# A nanobody against a DUF2007 protein

The target is a small DUF2007 domain-containing protein from the Bacteroidota/Chlorobiota group of bacteria. The binding site lies mostly on its β-strands, where hydrophobic side chains are bordered by charged ones, and extends onto nearby loops and a helix. All structures and binding outcomes here come from computational prediction, and none has been measured.

Target sequence: MSENESDGSVQDDEIIVIKTYYDEVYADIDVGHLKSHNIQAFVSIDDPAIVSLQRSAKLLIRKVDKQRAMKVLAEMH

Starting nanobody sequence: QVQLVESGGGLVQAGGSLRLSCAASGLISRTYILGWFRQAPGKEREFVAAIDYRGDAIYADSVKGRFTISRDNSKNTQYLQMNSLKPEDTAVYYCAAEKINVEVGTATPQYWGQGTQVTVSS

Backbone model:
Amino acid sequence: MSENESDGSVQDDEIIVIKTYYDEVYADIDVGHLKSHNIQAFVSIDDPAIVSLQRSAKLLIRKVDKQRAMKVLAEMH
Amino acid sequence: QVQLVESGGGLVQAGGSLRLSCAASGLISRTYILGWFRQAPGKEREFVAAIDYRGDAIYADSVKGRFTISRDNSKNTQYLQMNSLKPEDTAVYYCAAEKINVEVGTATPQYWGQGTQVTVSS
């Protein structure tokens, strides 16, 4: 049973990590840019159990927004 | 070692409002994404909303504009304010927490509450 045909919104609403950063500041910049294009986004901060000079972060979006988000991020870089 | 307990569910008429709470026991740090999912009888569990430690949120299309997720880090608690409720919102609502462990790809919560029933009558 690979699909739910009665309500298609379930499959389209998956949350995905689209990009990983070794510095949270760059994730913050990209979140702001995505939000300015009306794309919902936020970050997950990696566990600081291993201390480093940088905080790695992951950018999360809805799967349905993936292609639009990739285009927006490519225009910045 | 994170335990999540939902509260605030109940029966409400269409057009009404409810506020769900999810209290965490154990350490909820800024490394956790918090969220809500729901499951109606006979349907797959679906994403409702999620919030990061900074307060940035993502919503499913079916609830955007009607639901608001928030978190109070001092109380180790997250909330889901549900307005303009519809019969289609009837479901068991689950609080969830996740530390992301993939570099790219689907995020899947590791910790779940037991659920709270929300019933919206027409």
């Amino acid at each position: 049973m690979s699909e739910n045909e009665s309500d298609g919104s379930v499959q389209d609403d998956e949350i995905i990590v689209i990009k990983t950063y070794y510095d949270e500041v760059y994730a913050d910049i990209d979140v702001g840019h995505l939000k300015s294009h009306n794309i919902q986004a936020f970050v997950s901060i990696d566990d600081p159990a291993i201390v480093s000079l940088q905080r790695s972060a992951k950018l999360l979006i809805r799967k349905v927004d993936k292609q639009r988000a990739m285009k927006v991020l490519a225009e910045m870089h | 070692q994170v335990q999540l307990v939902e509260s605030g569910g109940g029966l409400v008429q269409a057009g009404g409002s409810l506020r769900l709470s999810c209290a965490a026991s154990g350490l909820i740090s800024r490394t956790y994404i918090l969220g809500w999912f729901r499951q109606a009888p006979g349907k797959e569990r679906e994403f409702v909303a999620a919030i990061d430690y900074r307060g940035d949120a993502i919503y499913a299309d079916s609830v955007k504009g009607r639901f608001t997720i928030s978190r109070d880090n001092s109380k180790n608690t997250q909330y889901l304010q549900m307005n303009s409720l519809k019969p289609e919102d009837t479901a068991v609502y689950y609080c969830a927490a996740e530390k992301i462990n993939v570099e790219v790809g689907t995020a899947t919560p590791q910790y779940w509450g037991q659920g709270t029933q929300v019933t919206v009558s027409s």

Residues are numbered sequentially along each chain, without an antibody numbering scheme, and belong to the nanobody unless marked as the target's. Each mutant is compared with the working design, the best one found up to that point.

## The central patch and its neighbors

I33M+A107G ranks far worse than the starting design. In CDR1, Ile33 rests against target Phe42 and Ser44, while Ala107 in CDR3 shares a backbone hydrogen bond with target Ile15. The mutant cannot be placed reliably on the target. Both replacements add flexibility, which may loosen the fit, but their effects cannot be separated.

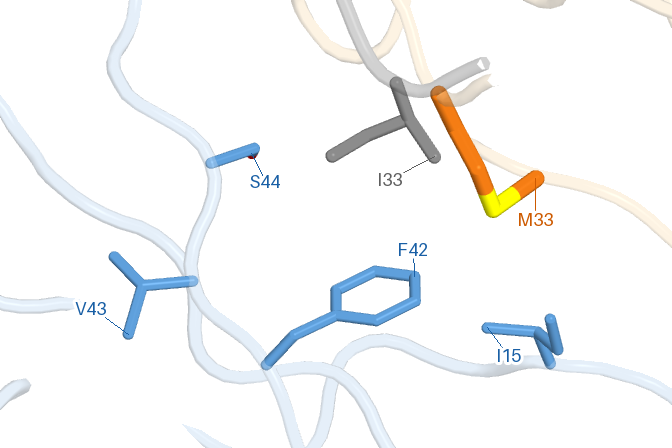
I33M near target Phe42 and Ser44, with the old side chain in gray, the new one in orange and target residues in blue. Each close-up shows one of several predicted models, with close polar atoms joined by dashes; the text counts only contacts that most of the models share.

With I58Q+K99A+E103I, predicted binding is much weaker. Ile58 in CDR2 nestles among target Ile15, Phe42, Ile61 and their neighbors, Lys99 forms a salt bridge with target Asp47, and Glu103 hydrogen-bonds to target Thr20. Each replacement discards the chemistry behind one of these interactions, and no convincing complex emerges.

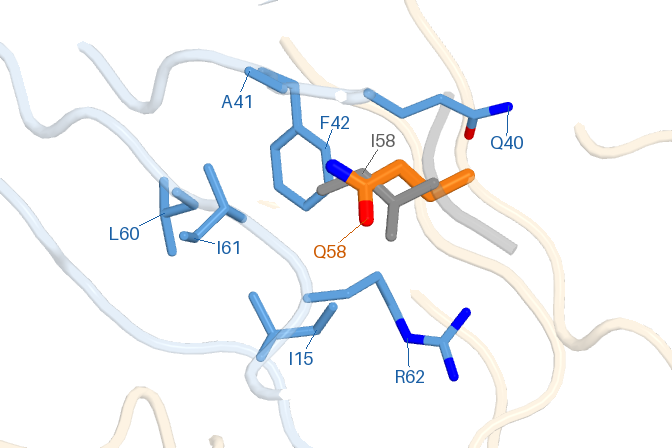
I58Q among target Ile15, Phe42, Ile61 and Arg62.

I58D alone is predicted to be very harmful. The close packing of isoleucine gives way to an uncertain binding mode. Burying a carboxylate beside target Ile15 and Phe42 would strip it of water, a likely reason why this position needs a hydrophobic residue.

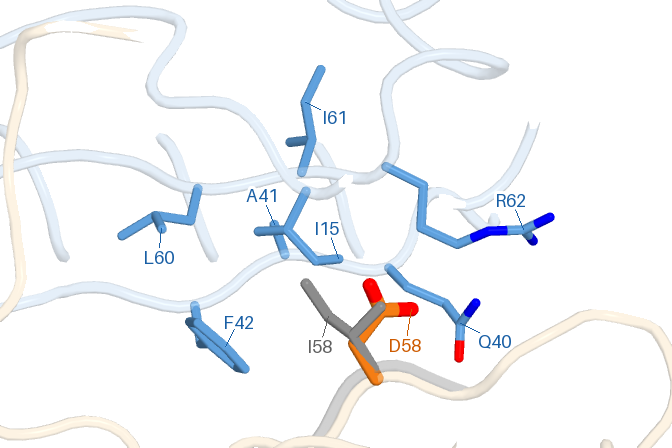
I58D laid onto the earlier pose, with target Ile15, Phe42 and Arg62.

The modelled interface deteriorates sharply with A50E+Y59P. Ala50 originally touches target Phe42, and the backbone of Tyr59 hydrogen-bonds to target Gln40, but the mutant finds no dependable placement. Glutamate may force bulk and charge against the ring, while proline restricts the backbone and lacks an amide hydrogen. Either could be responsible.

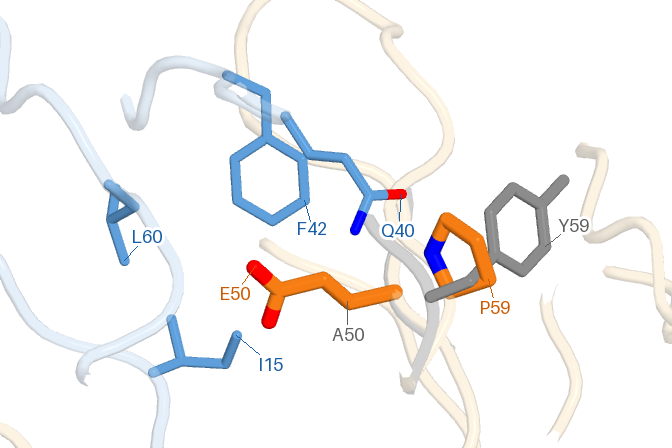
A50E+Y59P overlaid on the earlier pose, beside target Gln40 and Phe42.

## CDR3 along a target strand

G105L is predicted to strengthen binding and becomes the working design. Gly105 pairs its backbone with target Val17, whereas Leu105 pairs with target Ile15 and also packs against it. Glu103 takes over the Val17 bond, and Ala107 gives up its bond to Ile15. The added hydrophobic contact plausibly outweighs some packing lost at Thr31 and Ile100.

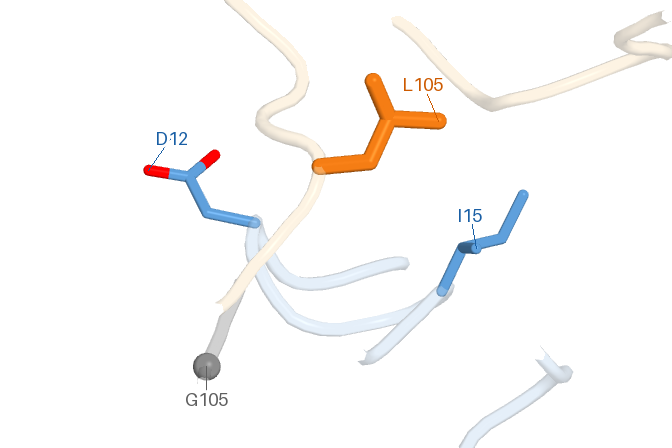
G105L near target Asp12 and Ile15, with the old binder laid onto the new pose.

## From target Phe42 to the acidic loop

I33Y ranks far worse than this new working design. Tyrosine still meets target Phe42 but loses isoleucine's contact with target Ser44, and the backbone bonds of Glu103 and Leu105 disappear. The larger ring may prevent CDR3 from settling against its partner strand.

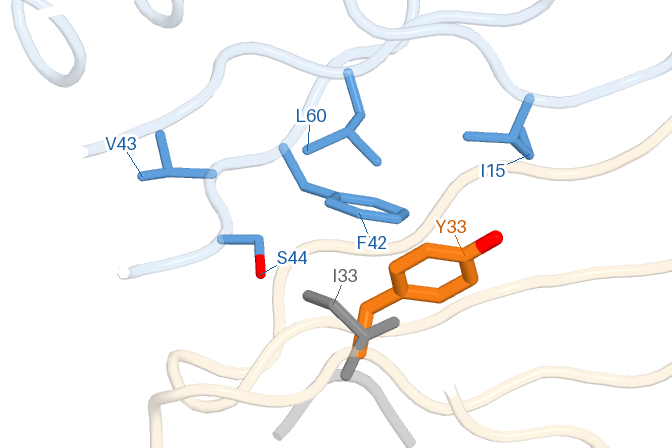
I33Y beside target Phe42, Ser44 and Leu60.

D52V is predicted to weaken binding greatly. Asp52 lies against target Phe42 and hydrogen-bonds to the backbone of target Val43. With valine, the nanobody has no well-defined position. A purely hydrocarbon side chain cannot make that bond, which suggests that polarity matters here even beside an aromatic ring.

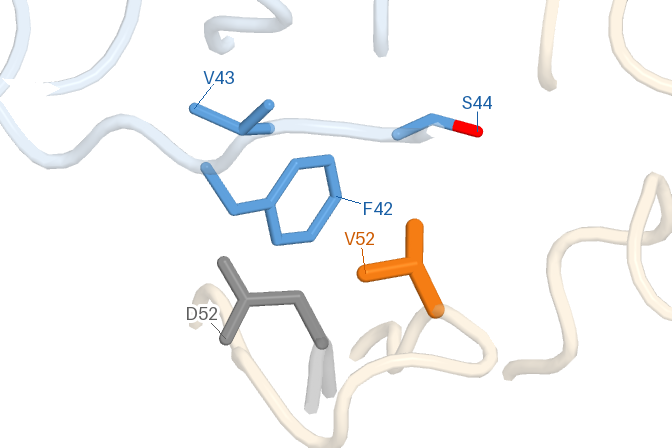
D52V with target Phe42, Val43 and Ser44.

K99E makes predicted binding much weaker. The salt bridge to target Asp47 is replaced by a close approach of negative charges, so repulsion is the likely cause. The disturbance also spreads: Glu103 and Leu105 lose their backbone bonds, and Ile58 parts from target Ile15.

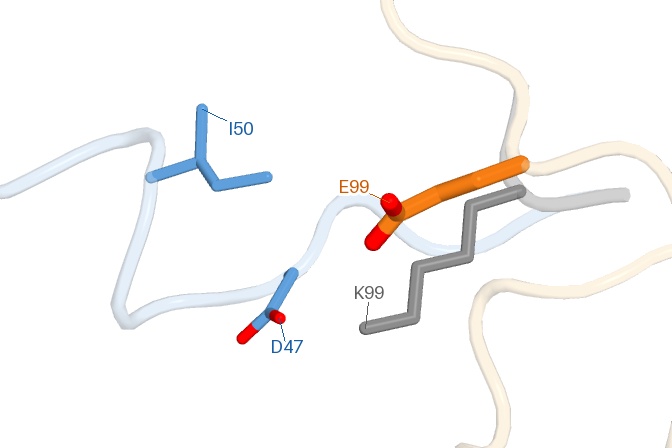
K99E near target Asp47 and Ile50.

With D52N+I100L, the modelled interface improves, and both replacements are carried forward. Asn52 retains aspartate's contacts with target Phe42 and Val43, so the charge appears dispensable. Leu100 keeps target Leu60 and exchanges target Ser44 for Lys58. As the nanobody shifts, Ile33 reaches target Leu60 and the Asn101 backbone bonds to target Lys58, although Arg30 and Asp56 lose salt bridges. Neither replacement can be credited alone.

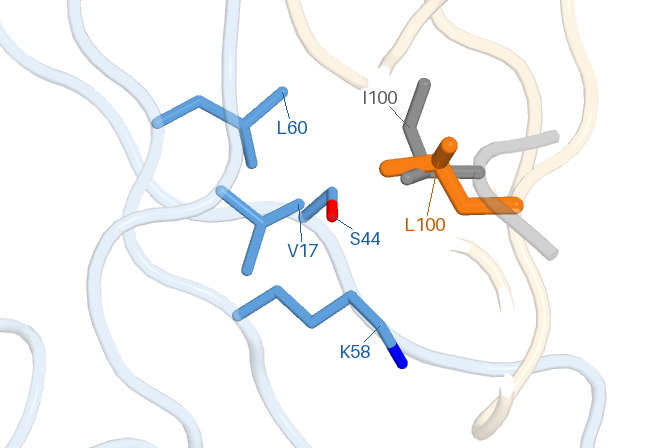
I100L among target Val17, Ser44, Lys58 and Leu60.

## The surface around target Lys58

T31S+L100V+V102E ranks about the same, leaving the working design unchanged. Ser31 loses threonine's contact with target Ile45 but hydrogen-bonds to target Asp47. Val100 trades target Leu60 for Ser44, and Glu102 finds no lasting partner where valine grazed target Asp46 and Lys58. The gains may offset the loss of backbone bonds at Asn101 and at Leu105, which in the working design now pairs with target Val17.

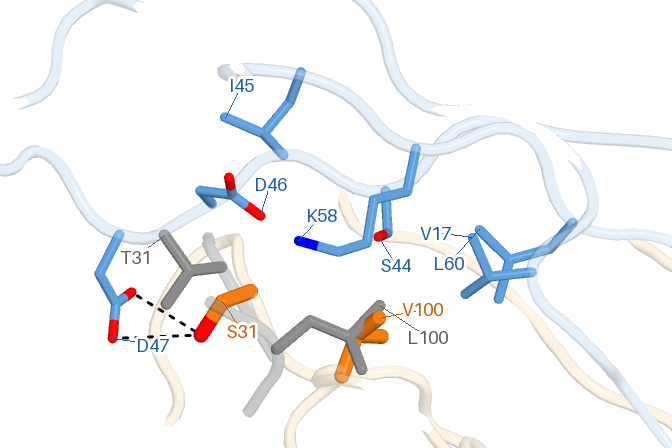
T31S+L100V with target Ser44, Asp47, Lys58 and Leu60.

A57V+V102L+V104L is predicted to be strongly harmful. All three original residues only brush the target, and of the larger ones only Leu104 packs firmly, against target Ile16. The nanobody moves, separating Ile33 from target Leu60 and both Leu100 and Asn101 from target Lys58. Extra bulk at the margin seems to displace more useful contacts.

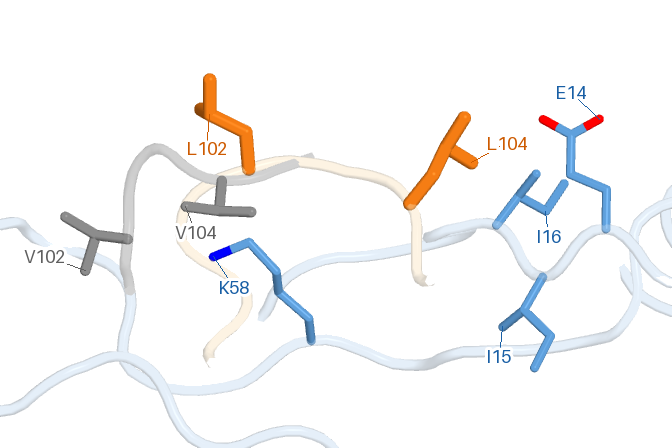
V102L+V104L near target Ile16 and Lys58, with the old binder laid onto the new pose.

Predicted binding is far weaker for A57Y+N101H. Tyr57 remains as peripheral as alanine, and His101 preserves the backbone bond to target Lys58, so the local contacts explain little. Elsewhere, Leu105 and Ala107 lose their backbone bonds to target Val17 and Ile15. This may cost more than the returning salt bridges of Arg30 and Asp56 provide.

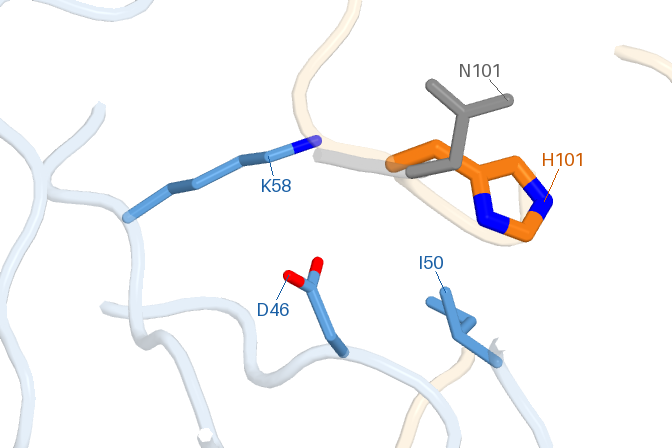
N101H beside target Asp46, Ile50 and Lys58.

## CDR2 and the target helix

I33L+R54K+Y59S ranks worse. Leu33 holds target Phe42 but, unlike isoleucine, misses target Ser44 and Leu60. Arg54 bridges to both Glu24 and Asp28 on the target helix, whereas lysine reaches only Asp28. Ser59 maintains the backbone bond to target Gln40. The reduced contacts at positions 33 and 54 are plausible causes, though neither is isolated.

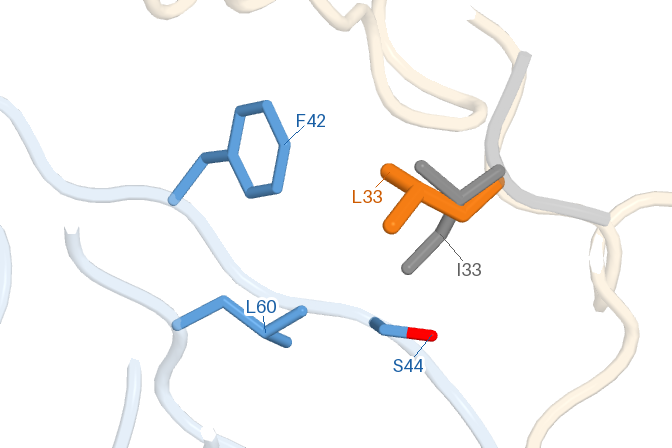
I33L with target Phe42, Ser44 and Leu60.

I58G+Y59F causes the modelled interface to deteriorate severely. No trustworthy arrangement of the two proteins remains. Phenylalanine could in principle keep the backbone bond from position 59 to target Gln40, but glycine removes the whole side chain lying against target Ile15 and Phe42. Given the result for I58D, suspicion falls mainly on position 58.

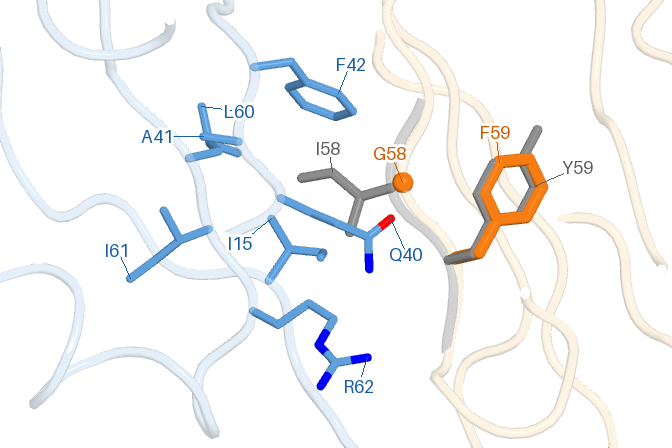
I58G+Y59F laid onto the earlier pose, with target Ile15, Gln40, Phe42 and Arg62.

I51G+R54Y+N101R is predicted to weaken binding substantially. Arg101 keeps asparagine's backbone bond and adds a salt bridge to target Asp47. However, Tyr54 loses arginine's bridges to the helix, and Tyr53 lets go of target Glu24 and Ile45. Position 51 only skims target Phe42 in either form, although glycine there might destabilize CDR2.

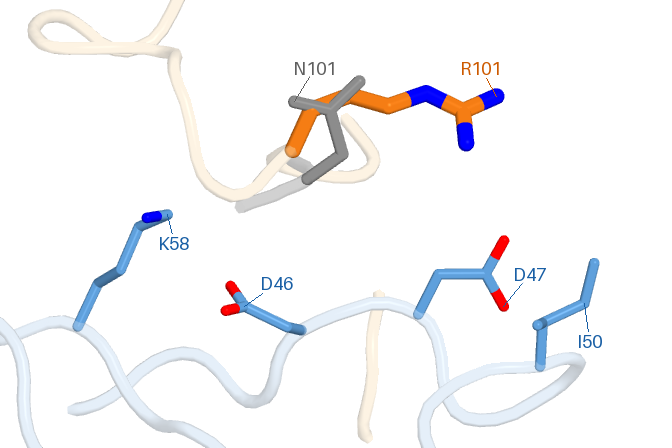
N101R near target Asp46, Asp47 and Lys58.

## The side chains of CDR3

K99R is predicted to be harmless but brings no gain, so lysine stays. Arginine reproduces the packing and salt bridge with target Asp47, while Thr31 loses its contact with target Asp46. Set beside K99E, this suggests that positive charge matters more here than the exact shape that carries it.

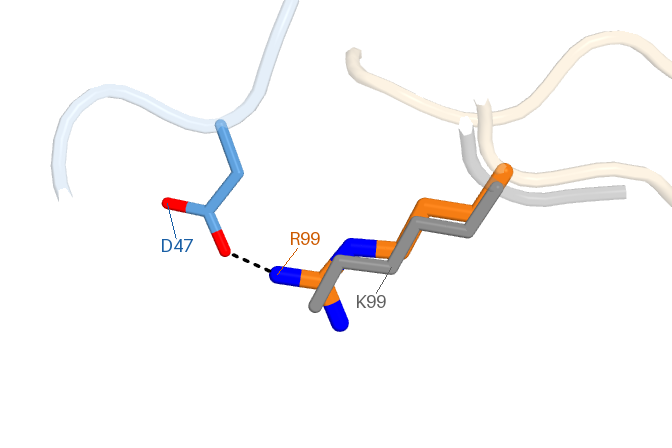
K99R beside target Asp47.

Predicted binding is stronger with E98M+L100V+V102E, which becomes the working design. Val100 keeps target Lys58 and exchanges target Leu60 for Val17. Glu102 turns a glancing contact into a salt bridge with target Lys58, despite the nearby negative charge of target Asp46, while Asn101 loses its backbone bond. Neither glutamate nor methionine at position 98 steadily touches the target. Because L100V+V102E gives no gain alongside T31S, Met98 may help indirectly or Ser31 may mask a benefit; the contacts do not settle this.

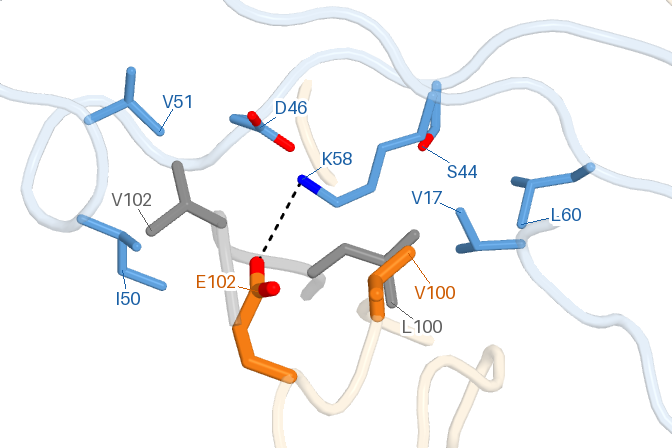
L100V+V102E among target Val17, Asp46, Lys58 and Leu60.

L105W+T106H leaves predicted binding essentially unchanged and is not adopted. Trp105 keeps leucine's packing and backbone bond with target Val17 and extends to target Thr20 and Lys58. Where threonine makes only light contact, His106 lies against target Asp12, Asp13 and Ile16 and bonds to the Asp12 backbone. The contacts do not explain why this broader interface earns nothing.

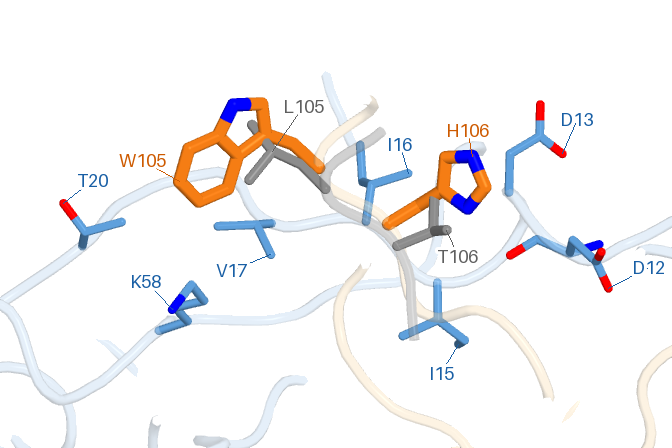
L105W+T106H with target Asp12, Ile16, Val17, Thr20 and Lys58.

## The interface as a whole

The best design overall carries D52N+E98M+I100V+V102E+G105L relative to the start. It ranks far better than the starting nanobody, and its interface is predicted with confidence.

Final sequence: QVQLVESGGGLVQAGGSLRLSCAASGLISRTYILGWFRQAPGKEREFVAAINYRGDAIYADSVKGRFTISRDNSKNTQYLQMNSLKPEDTAVYYCAAMKVNEEVLTATPQYWGQGTQVTVSS

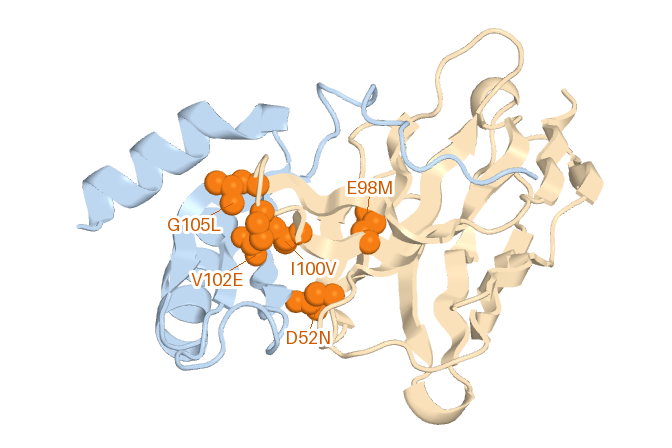
The whole final complex, with the target in pale blue, the nanobody in pale orange and side chains that differ from the start as orange spheres.

The predictions favor a closely fitted hydrophobic center around target Phe42, with isoleucine at positions 33 and 58 and a small alanine at 50. Beside it, position 52 needs a side chain able to hydrogen-bond to the backbone of target Val43, such as asparagine or aspartate. CDR3 does best when its backbone pairs with the target strand from Ile15 to Val17, supported by leucine or tryptophan at 105 and an aliphatic residue at 100.

At the rim, the favored designs match the target's charges: lysine or arginine at 99 for target Asp47, arginine at 54 for target Asp28 and, less certainly, glutamate at 102 for target Lys58. The predictions argue against charge or loss of the side chain at 58, a bulky ring at 33, a nonpolar residue at 52 and an acid at 99. Enlarging peripheral side chains brings no predicted benefit in the combinations that disturb the central packing or the strand pairing.